A tyrosine on one helix of a transcriptional repressor lay at the middle of the site studied here, with charged residues around it and a tryptophan and a phenylalanine on a neighbouring strand. Its designed partner was a helical minibinder of 71 residues.

Target sequence: MDQSDQATRAAARDLIGKTRARITPARVDILATLLGAQRPLSHLDIQQLLEPSLDRVTVYRVLDWLTAENLAHKLSGDDRVWRFSAAKAPHHHAHFHCQQCGRFYCLEDITTDLPMALPKLFSADSVEITVKGICASCKTA

Starting binder: SMERDRRRLSLLVELLRQYVEKKDIEGAKEIIEQTAAFVKYYNEQYDNGIEFLEHEFMAFLELERAWKKLQ

Predicted starting complex, target first:
């Protein structure tokens, strides 16, 4: 366990503590995994990174709780697989979905301003952009 | 089959959504109990197969949380 793992666990514990909810090992471990990730993670990705492994239903229940507490964001892809990112990380409204490997990547420097006016009486809460293609890792293989 | 079981869970989730939207607390409770029993049975039959039902199960969890807030 290196210092970055200890830092992400400490950050996770602090964020959960601010919710005034019970701080459990499962909540800390899963949120720390998201904080340390460089990309949104699927349930399977999270399971493979956890030490020790947790019951799969427990992982889903913790992810639901983290999302409800605004500690995580849930992202949908066209493959019907949810991906999760820590909310403390910069909230990205643009993602790249590789059609070959299935990974999601955060796209920085993409404006989320609407380029067109909305219809009358419509109001926007957010804009999400998904770019589909082949990622660099898949192209260089 | 896992696909038939997914369709059953999807129907349970849709029914639960309707009860929660109508604020029918007792109707929702009955569906929640049936869904929990179904998920337990499904996991026993398909050893950690819940990932096949991920989308429906996450929808169930959201609705269960909404139902708890009605009380």

Every structure and verdict on binding below was computed, and none was measured. Each step edited the incumbent, the best binder so far, which initially met the target mainly through its third helix.

The first step put isoleucine in place of Glu51 and leucine in place of Arg65, and was predicted to be severely damaging. Glu51 had formed a salt bridge with target Arg56, and Arg65 another with target Asp64. Hydrocarbon side chains can supply neither, which may explain why no reliable pose emerged.

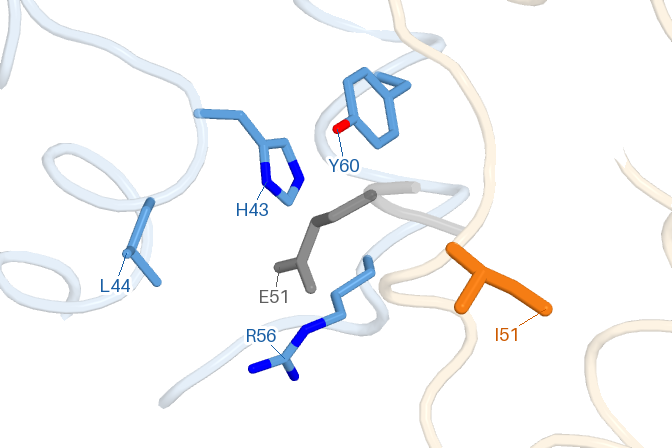
Isoleucine in place of Glu51 near target His43 and Arg56, with the old side chain gray, the new one orange and target residues blue. These views use one predicted model apiece and draw its polar contacts as dashes; the text follows the consensus of the predictions, so the two can differ.

Tyrosine in place of Arg6, serine in place of Glu51, aspartate in place of Glu62 and phenylalanine in place of Glu64 were together predicted to impair binding greatly. The complex became uncertain. Any relief from removing Arg6, close to the like-charged target Arg80, was perhaps outweighed by losing the salt bridges from Glu51 and Glu64 to target Arg56 and Arg61.

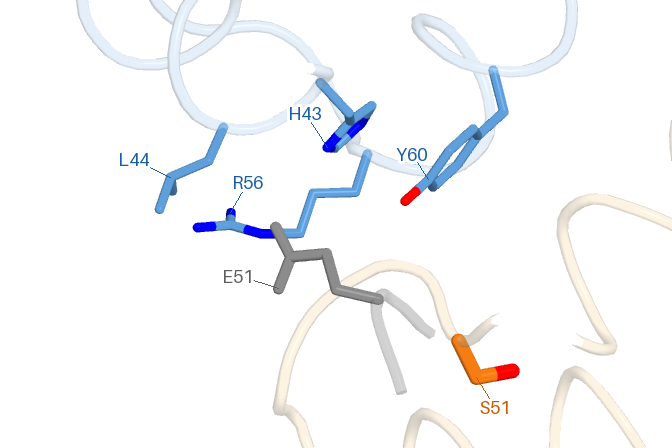
Serine in place of Glu51, with target His43, Leu44 and Arg56.

Aspartate in place of Asn43, with serine in place of Glu62, was predicted to improve binding, and this variant became the incumbent. On the binder's second helix, Asn43 had only grazed target Val57, whereas the similarly sized but negative aspartate paired with target Arg56. Position 62 stayed marginal to the interface, so the new salt bridge was the likelier cause, though it was not tested alone.

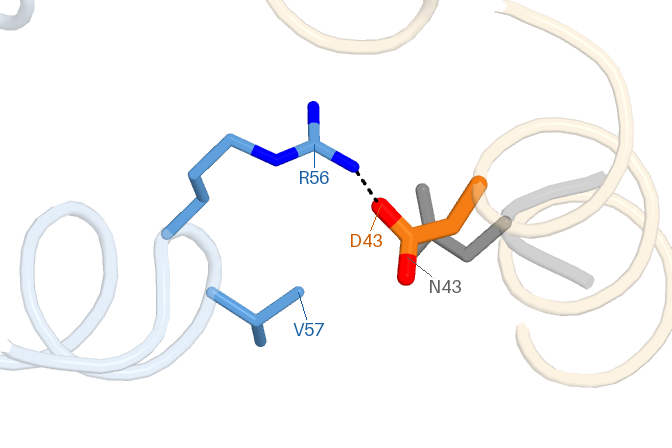
Aspartate in place of Asn43, with target Arg56 and Val57.

Lysine in place of Leu61 and histidine in place of Ser62 came next, and were predicted to be highly damaging. Leu61 had rested against target Tyr60, Arg61 and Asp64. The variant had no dependable pose, possibly because lysine packed less well and brought a positive charge near the arginine.

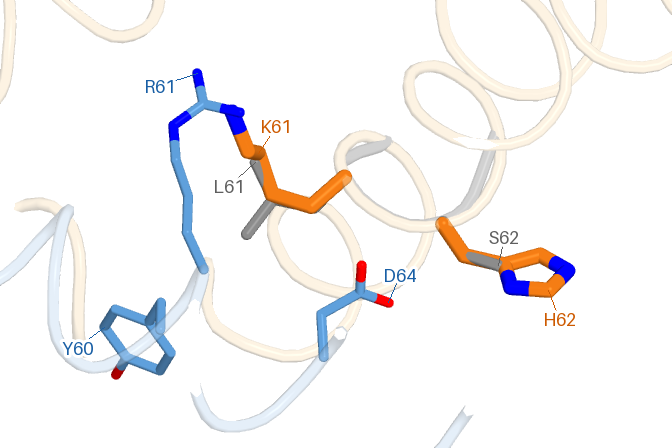
Lysine in place of Leu61 and histidine in place of Ser62, with target Tyr60, Arg61 and Asp64.

With serine in place of Glu51 and isoleucine in place of Arg65, predicted binding fell sharply. In this incumbent, Glu51 hydrogen-bonded to target His43, lay against target Leu44 and shared target Arg56 with Asp43. Serine is too short to be a likely substitute, and isoleucine could not keep the charge pair with target Asp64.

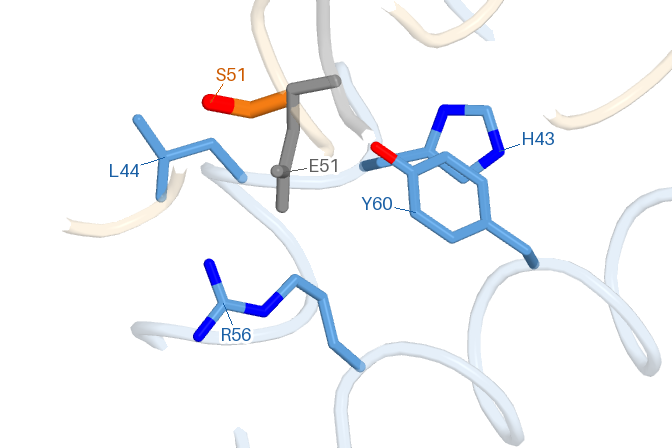
Serine in place of Glu51, with target His43, Leu44 and Arg56.

The following step, glutamine in place of Met58 and phenylalanine in place of Leu61, was predicted to impair binding severely. Met58 had nestled among target Tyr60, Leu63, Asp64, Trp82 and Phe84. A polar amide probably suited that largely nonpolar patch poorly, and a rigid ring at 61 may have added strain, but no trustworthy pose showed which mattered.

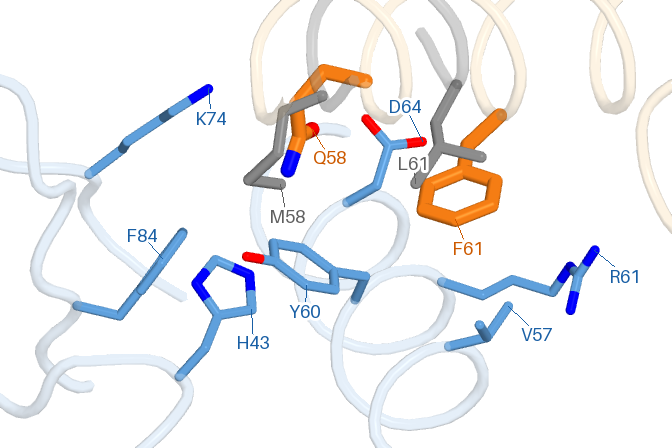
Glutamine in place of Met58 and phenylalanine in place of Leu61, with target Tyr60, Asp64 and Phe84.

Histidine in place of Arg6 and tryptophan in place of Glu56 were predicted to be damaging. Neither new residue kept a steady hold on the target. The repulsion between Arg6 and target Arg80 was gone, but so was the salt bridge from Glu56 to that arginine, apparently the more valuable term.

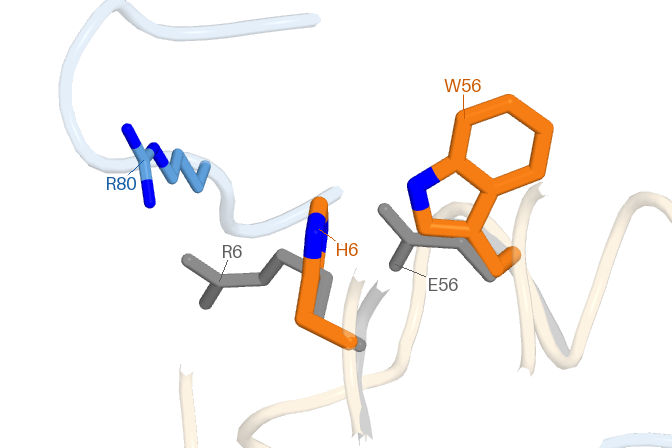
Histidine in place of Arg6 and tryptophan in place of Glu56, with target Arg80.

For tyrosine in place of Glu51 and methionine in place of Glu54, the prediction was a large impairment of binding. Glu54 had touched both target Tyr60 and Trp82, hydrogen-bonding to the former and to the backbone of the latter. Methionine offers similar reach without a carboxylate, and removing two neighbouring acids plausibly left the helix unanchored.

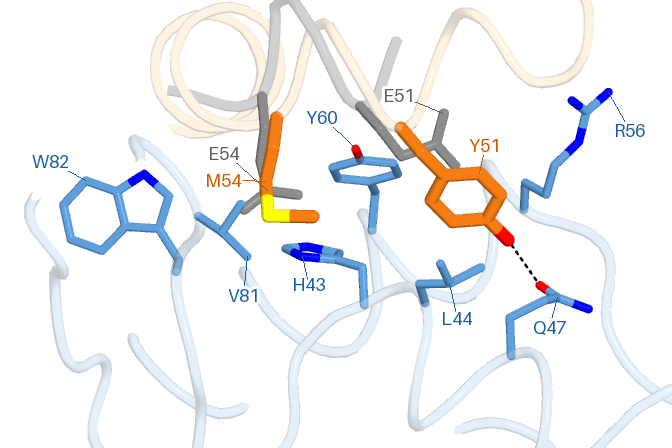
Tyrosine in place of Glu51 and methionine in place of Glu54, with target His43, Arg56, Tyr60 and Trp82.

Glutamine in place of Asp43, glutamine in place of Gly49, tyrosine in place of Ile50 and serine in place of Leu61 were predicted to be very damaging. No clear binding mode remained. The set gave up a salt bridge to target Arg56 and altered two aliphatic residues lying against target Tyr60, any of which could have contributed.

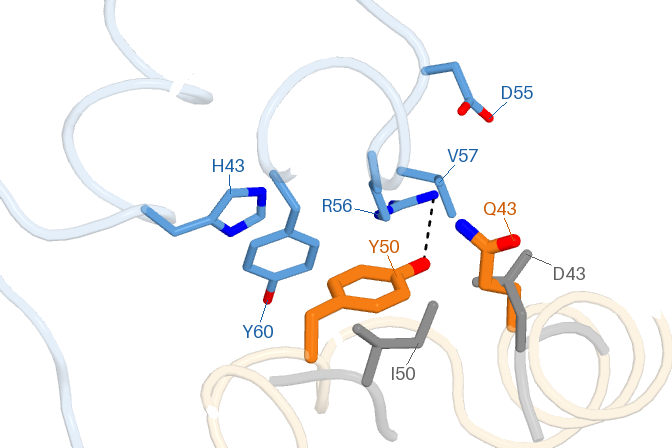
Glutamine in place of Asp43 and tyrosine in place of Ile50, with target Arg56 and Tyr60.

Threonine in place of Glu54, paired with isoleucine in place of Arg65, was also predicted to impair binding greatly. Threonine can hydrogen-bond, but its lone hydroxyl probably could not span target Tyr60 and the Trp82 backbone. The bridge to target Asp64 was forfeited too, and both newcomers are beta-branched, a shape that helices disfavor.

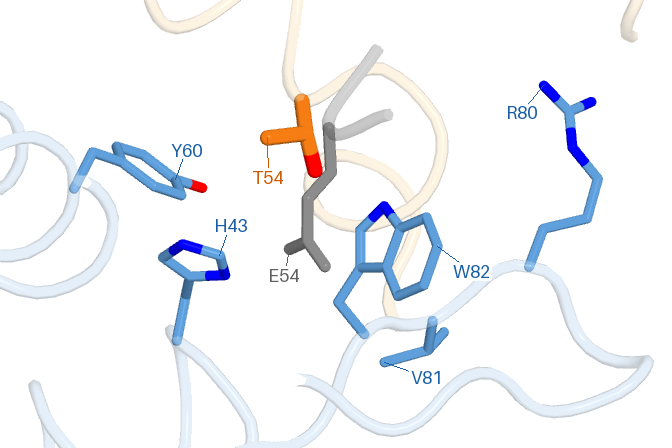
Threonine in place of Glu54, with target His43, Tyr60 and Trp82.

A step combining leucine in place of Glu51, methionine in place of Phe57, arginine in place of Ser62 and lysine in place of Arg65 was predicted to be strongly damaging. Phe57 had covered target Val57 and Tyr60. Methionine kept a nonpolar character there and lysine kept the charge at 65, leaving the loss of Glu51 a reasonable suspect, although the pose was too doubtful to tell.

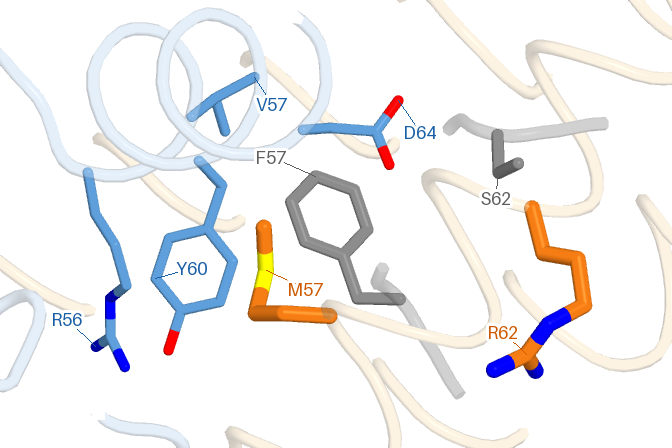
Methionine in place of Phe57 and arginine in place of Ser62, with target Val57, Tyr60 and Asp64.

Aspartate in place of Asn48, tyrosine in place of Glu51, leucine in place of Glu64 and methionine in place of Arg65 brought a steep drop in predicted binding. Asn48, in a loop, had merely brushed target Leu44 and Arg56. An acid there apparently could not make up for giving away three salt bridges, to target Arg56, Arg61 and Asp64.

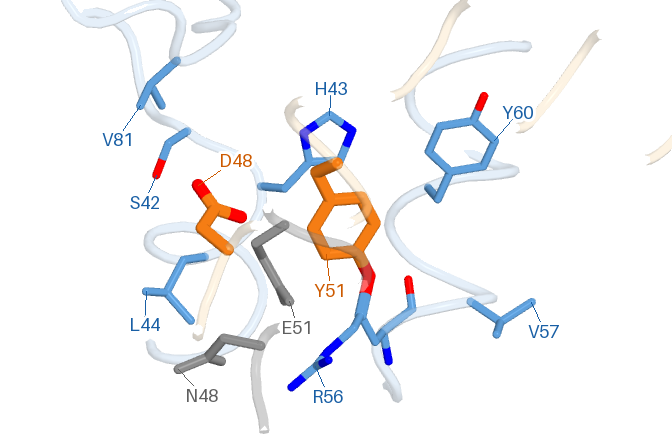
Aspartate in place of Asn48 and tyrosine in place of Glu51, with target His43, Leu44 and Arg56.

Arginine in place of Glu54, lysine in place of Glu56, tryptophan in place of Ser62 and asparagine in place of Arg65 were predicted to impair binding drastically. The two charge reversals replaced the partners of target Tyr60 and Arg80 with cations on an arginine-rich surface. Repulsion was a likely reason that the complex could not be placed with confidence.

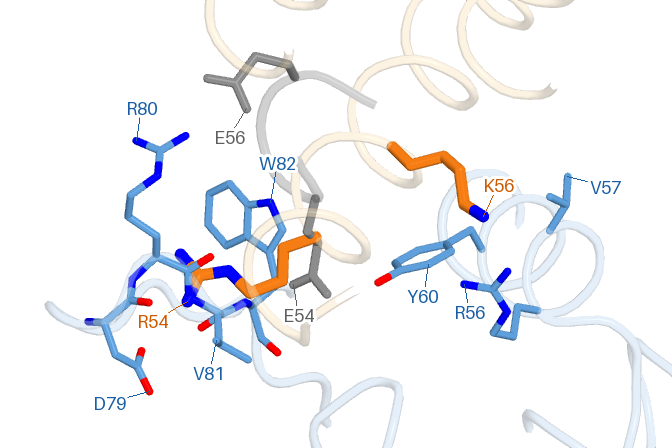
Arginine in place of Glu54 and lysine in place of Glu56, with target Tyr60, Arg80 and Trp82.

Leucine in place of Glu56, serine in place of Met58, alanine in place of Leu61 and methionine in place of Glu64 were predicted to be severely damaging. Shrinking positions 58 and 61 presumably stripped much of the packing around target Tyr60, while the other edits removed the counter-charges to target Arg80 and Arg61.

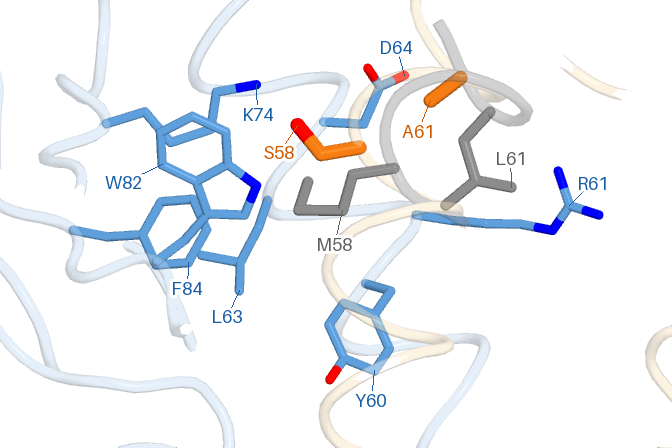
Serine in place of Met58 and alanine in place of Leu61, with target Tyr60, Trp82 and Phe84.

Glutamate in place of Ala37, leucine in place of Ile50, aspartate in place of Glu54 and leucine in place of Phe57 were predicted to be advantageous, and all four passed into the new incumbent. The shorter acid at 54 kept the hydrogen bonds to target Tyr60 and the Trp82 backbone, added one to target His43, and packed against target Val81 instead of the two aromatic residues.

Leu50 lay against both target Arg56 and Tyr60 and made a backbone hydrogen bond with the tyrosine. Leu57 retained Tyr60 but lost target Val57, and Glu37 made no lasting contact. Binder Glu51 now rested on target Leu44 and Val81, without its former polar links. Conservative edits seemed to have refined the fit, though none could be credited individually.

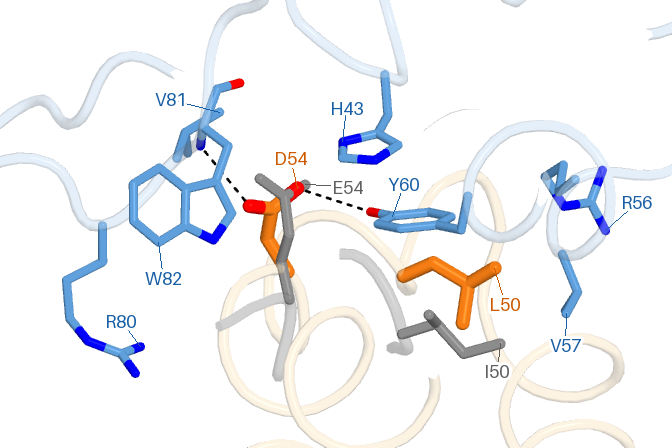
Leucine in place of Ile50 and aspartate in place of Glu54, with target His43, Arg56, Tyr60 and Trp82.

Methionine in place of Leu50, methionine in place of Glu51, proline in place of Ser62 and asparagine in place of Arg65 were predicted to impair binding heavily. The methionines might have preserved some packing, but proline probably distorted the third helix, and asparagine lacked the charge and reach that Arg65 had offered target Asp64 and Ala68.

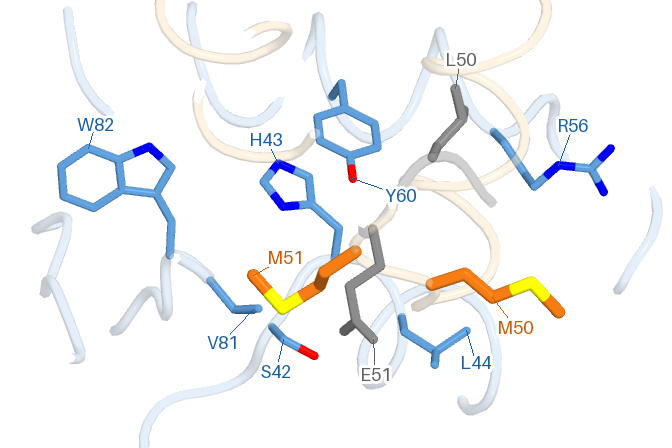
Methionine in place of both Leu50 and Glu51, with target Leu44, Arg56, Tyr60 and Val81.

Asparagine in place of Gln45 and methionine in place of His55 were predicted to be tolerated, with no clear gain, so the incumbent stayed. Position 45 remained off the interface, and methionine lay against target Arg80 and Trp82 as histidine had. Binder Asp43 gained a backbone hydrogen bond with target Arg56, while Glu51 slipped off target Val81.

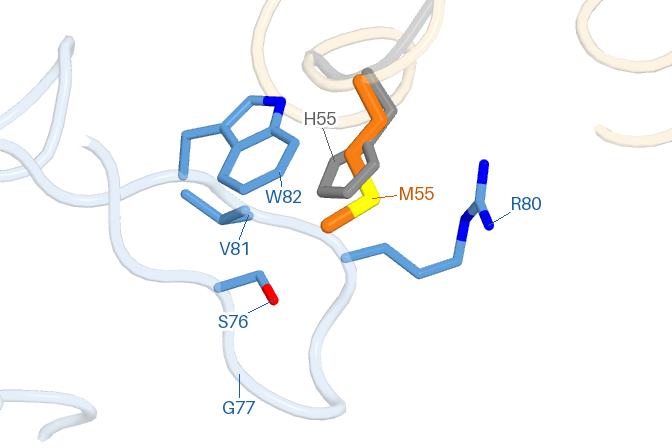
Methionine in place of His55, with target Arg80 and Trp82.

Aspartate in place of Glu33, leucine in place of Phe38, lysine in place of Gln45 and phenylalanine in place of His55 left predicted binding essentially unchanged and were not retained. Only Phe55 steadily met the target, adding Ser76 to the Arg80 and Trp82 contacts. Binder Asp43, Tyr46 and Asp47 gained backbone hydrogen bonds with target Arg56 as Leu50 lost touch with it, so new contacts did not guarantee a better design.

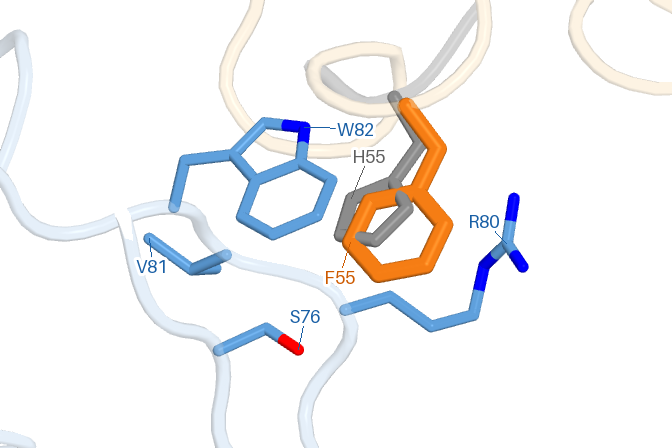
Phenylalanine in place of His55, with target Ser76, Arg80 and Trp82.

Isoleucine in place of Val39, asparagine in place of Glu51, histidine in place of Asp54 and phenylalanine in place of Leu61 were predicted to be highly damaging. His54 still hydrogen-bonded to target Tyr60, but no longer to target His43 or the Trp82 backbone. Asn51 made only glancing contacts, and Leu50 stopped packing on the tyrosine. Phe61 added target Val57, which Ile39 only skimmed, as valine had. The weakened network around position 54 offered the most plausible explanation.

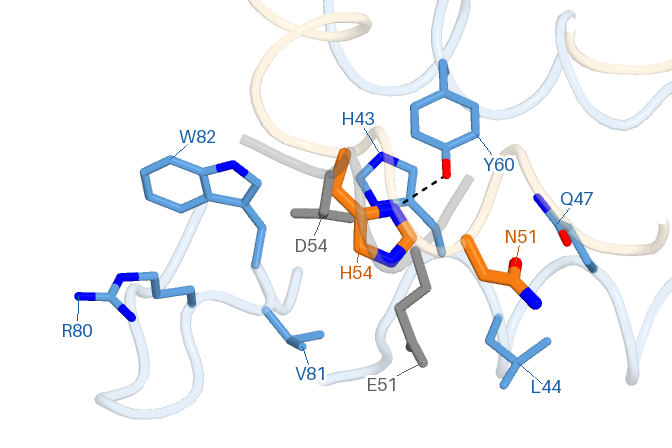
Histidine in place of Asp54 and asparagine in place of Glu51, with target His43, Leu44, Tyr60 and Trp82.

The best design overall, predicted to bind better than the start and modelled with a confident interface, carried Glu37, Asp43, Leu50, Asp54, Leu57 and Ser62.

Final binder: SMERDRRRLSLLVELLRQYVEKKDIEGAKEIIEQTAEFVKYYDEQYDNGLEFLDHELMAFLSLERAWKKLQ

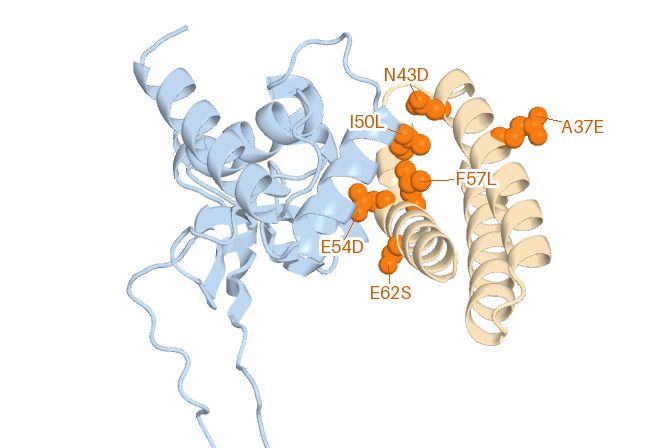
The whole final complex, with the target pale blue, the binder pale orange and side chains that differ from the start as orange spheres.

The predictions favored a binder that surrounded target Tyr60 with aliphatic side chains: leucines at 50, 57 and 61, and a methionine at 58 that also reached target Trp82 and Phe84. Beside them they favored a carboxylate at 54, with aspartate in the best design linking target His43, Tyr60 and the Trp82 backbone. Around this core they favored opposite charges, with binder Asp43, Glu56 and Glu64 facing target Arg56, Arg80 and Arg61, and binder Arg65 facing target Asp64. Every variant lacking Glu51 fared badly, even after its salt bridge had gone, while position 55 accepted histidine, methionine or phenylalanine.

Because edits always came in groups, these preferences remained inferences. The changes to avoid, on the predictions, were small or polar residues at 58 and 61, loss or reversal of the interface charges, and proline within the third helix.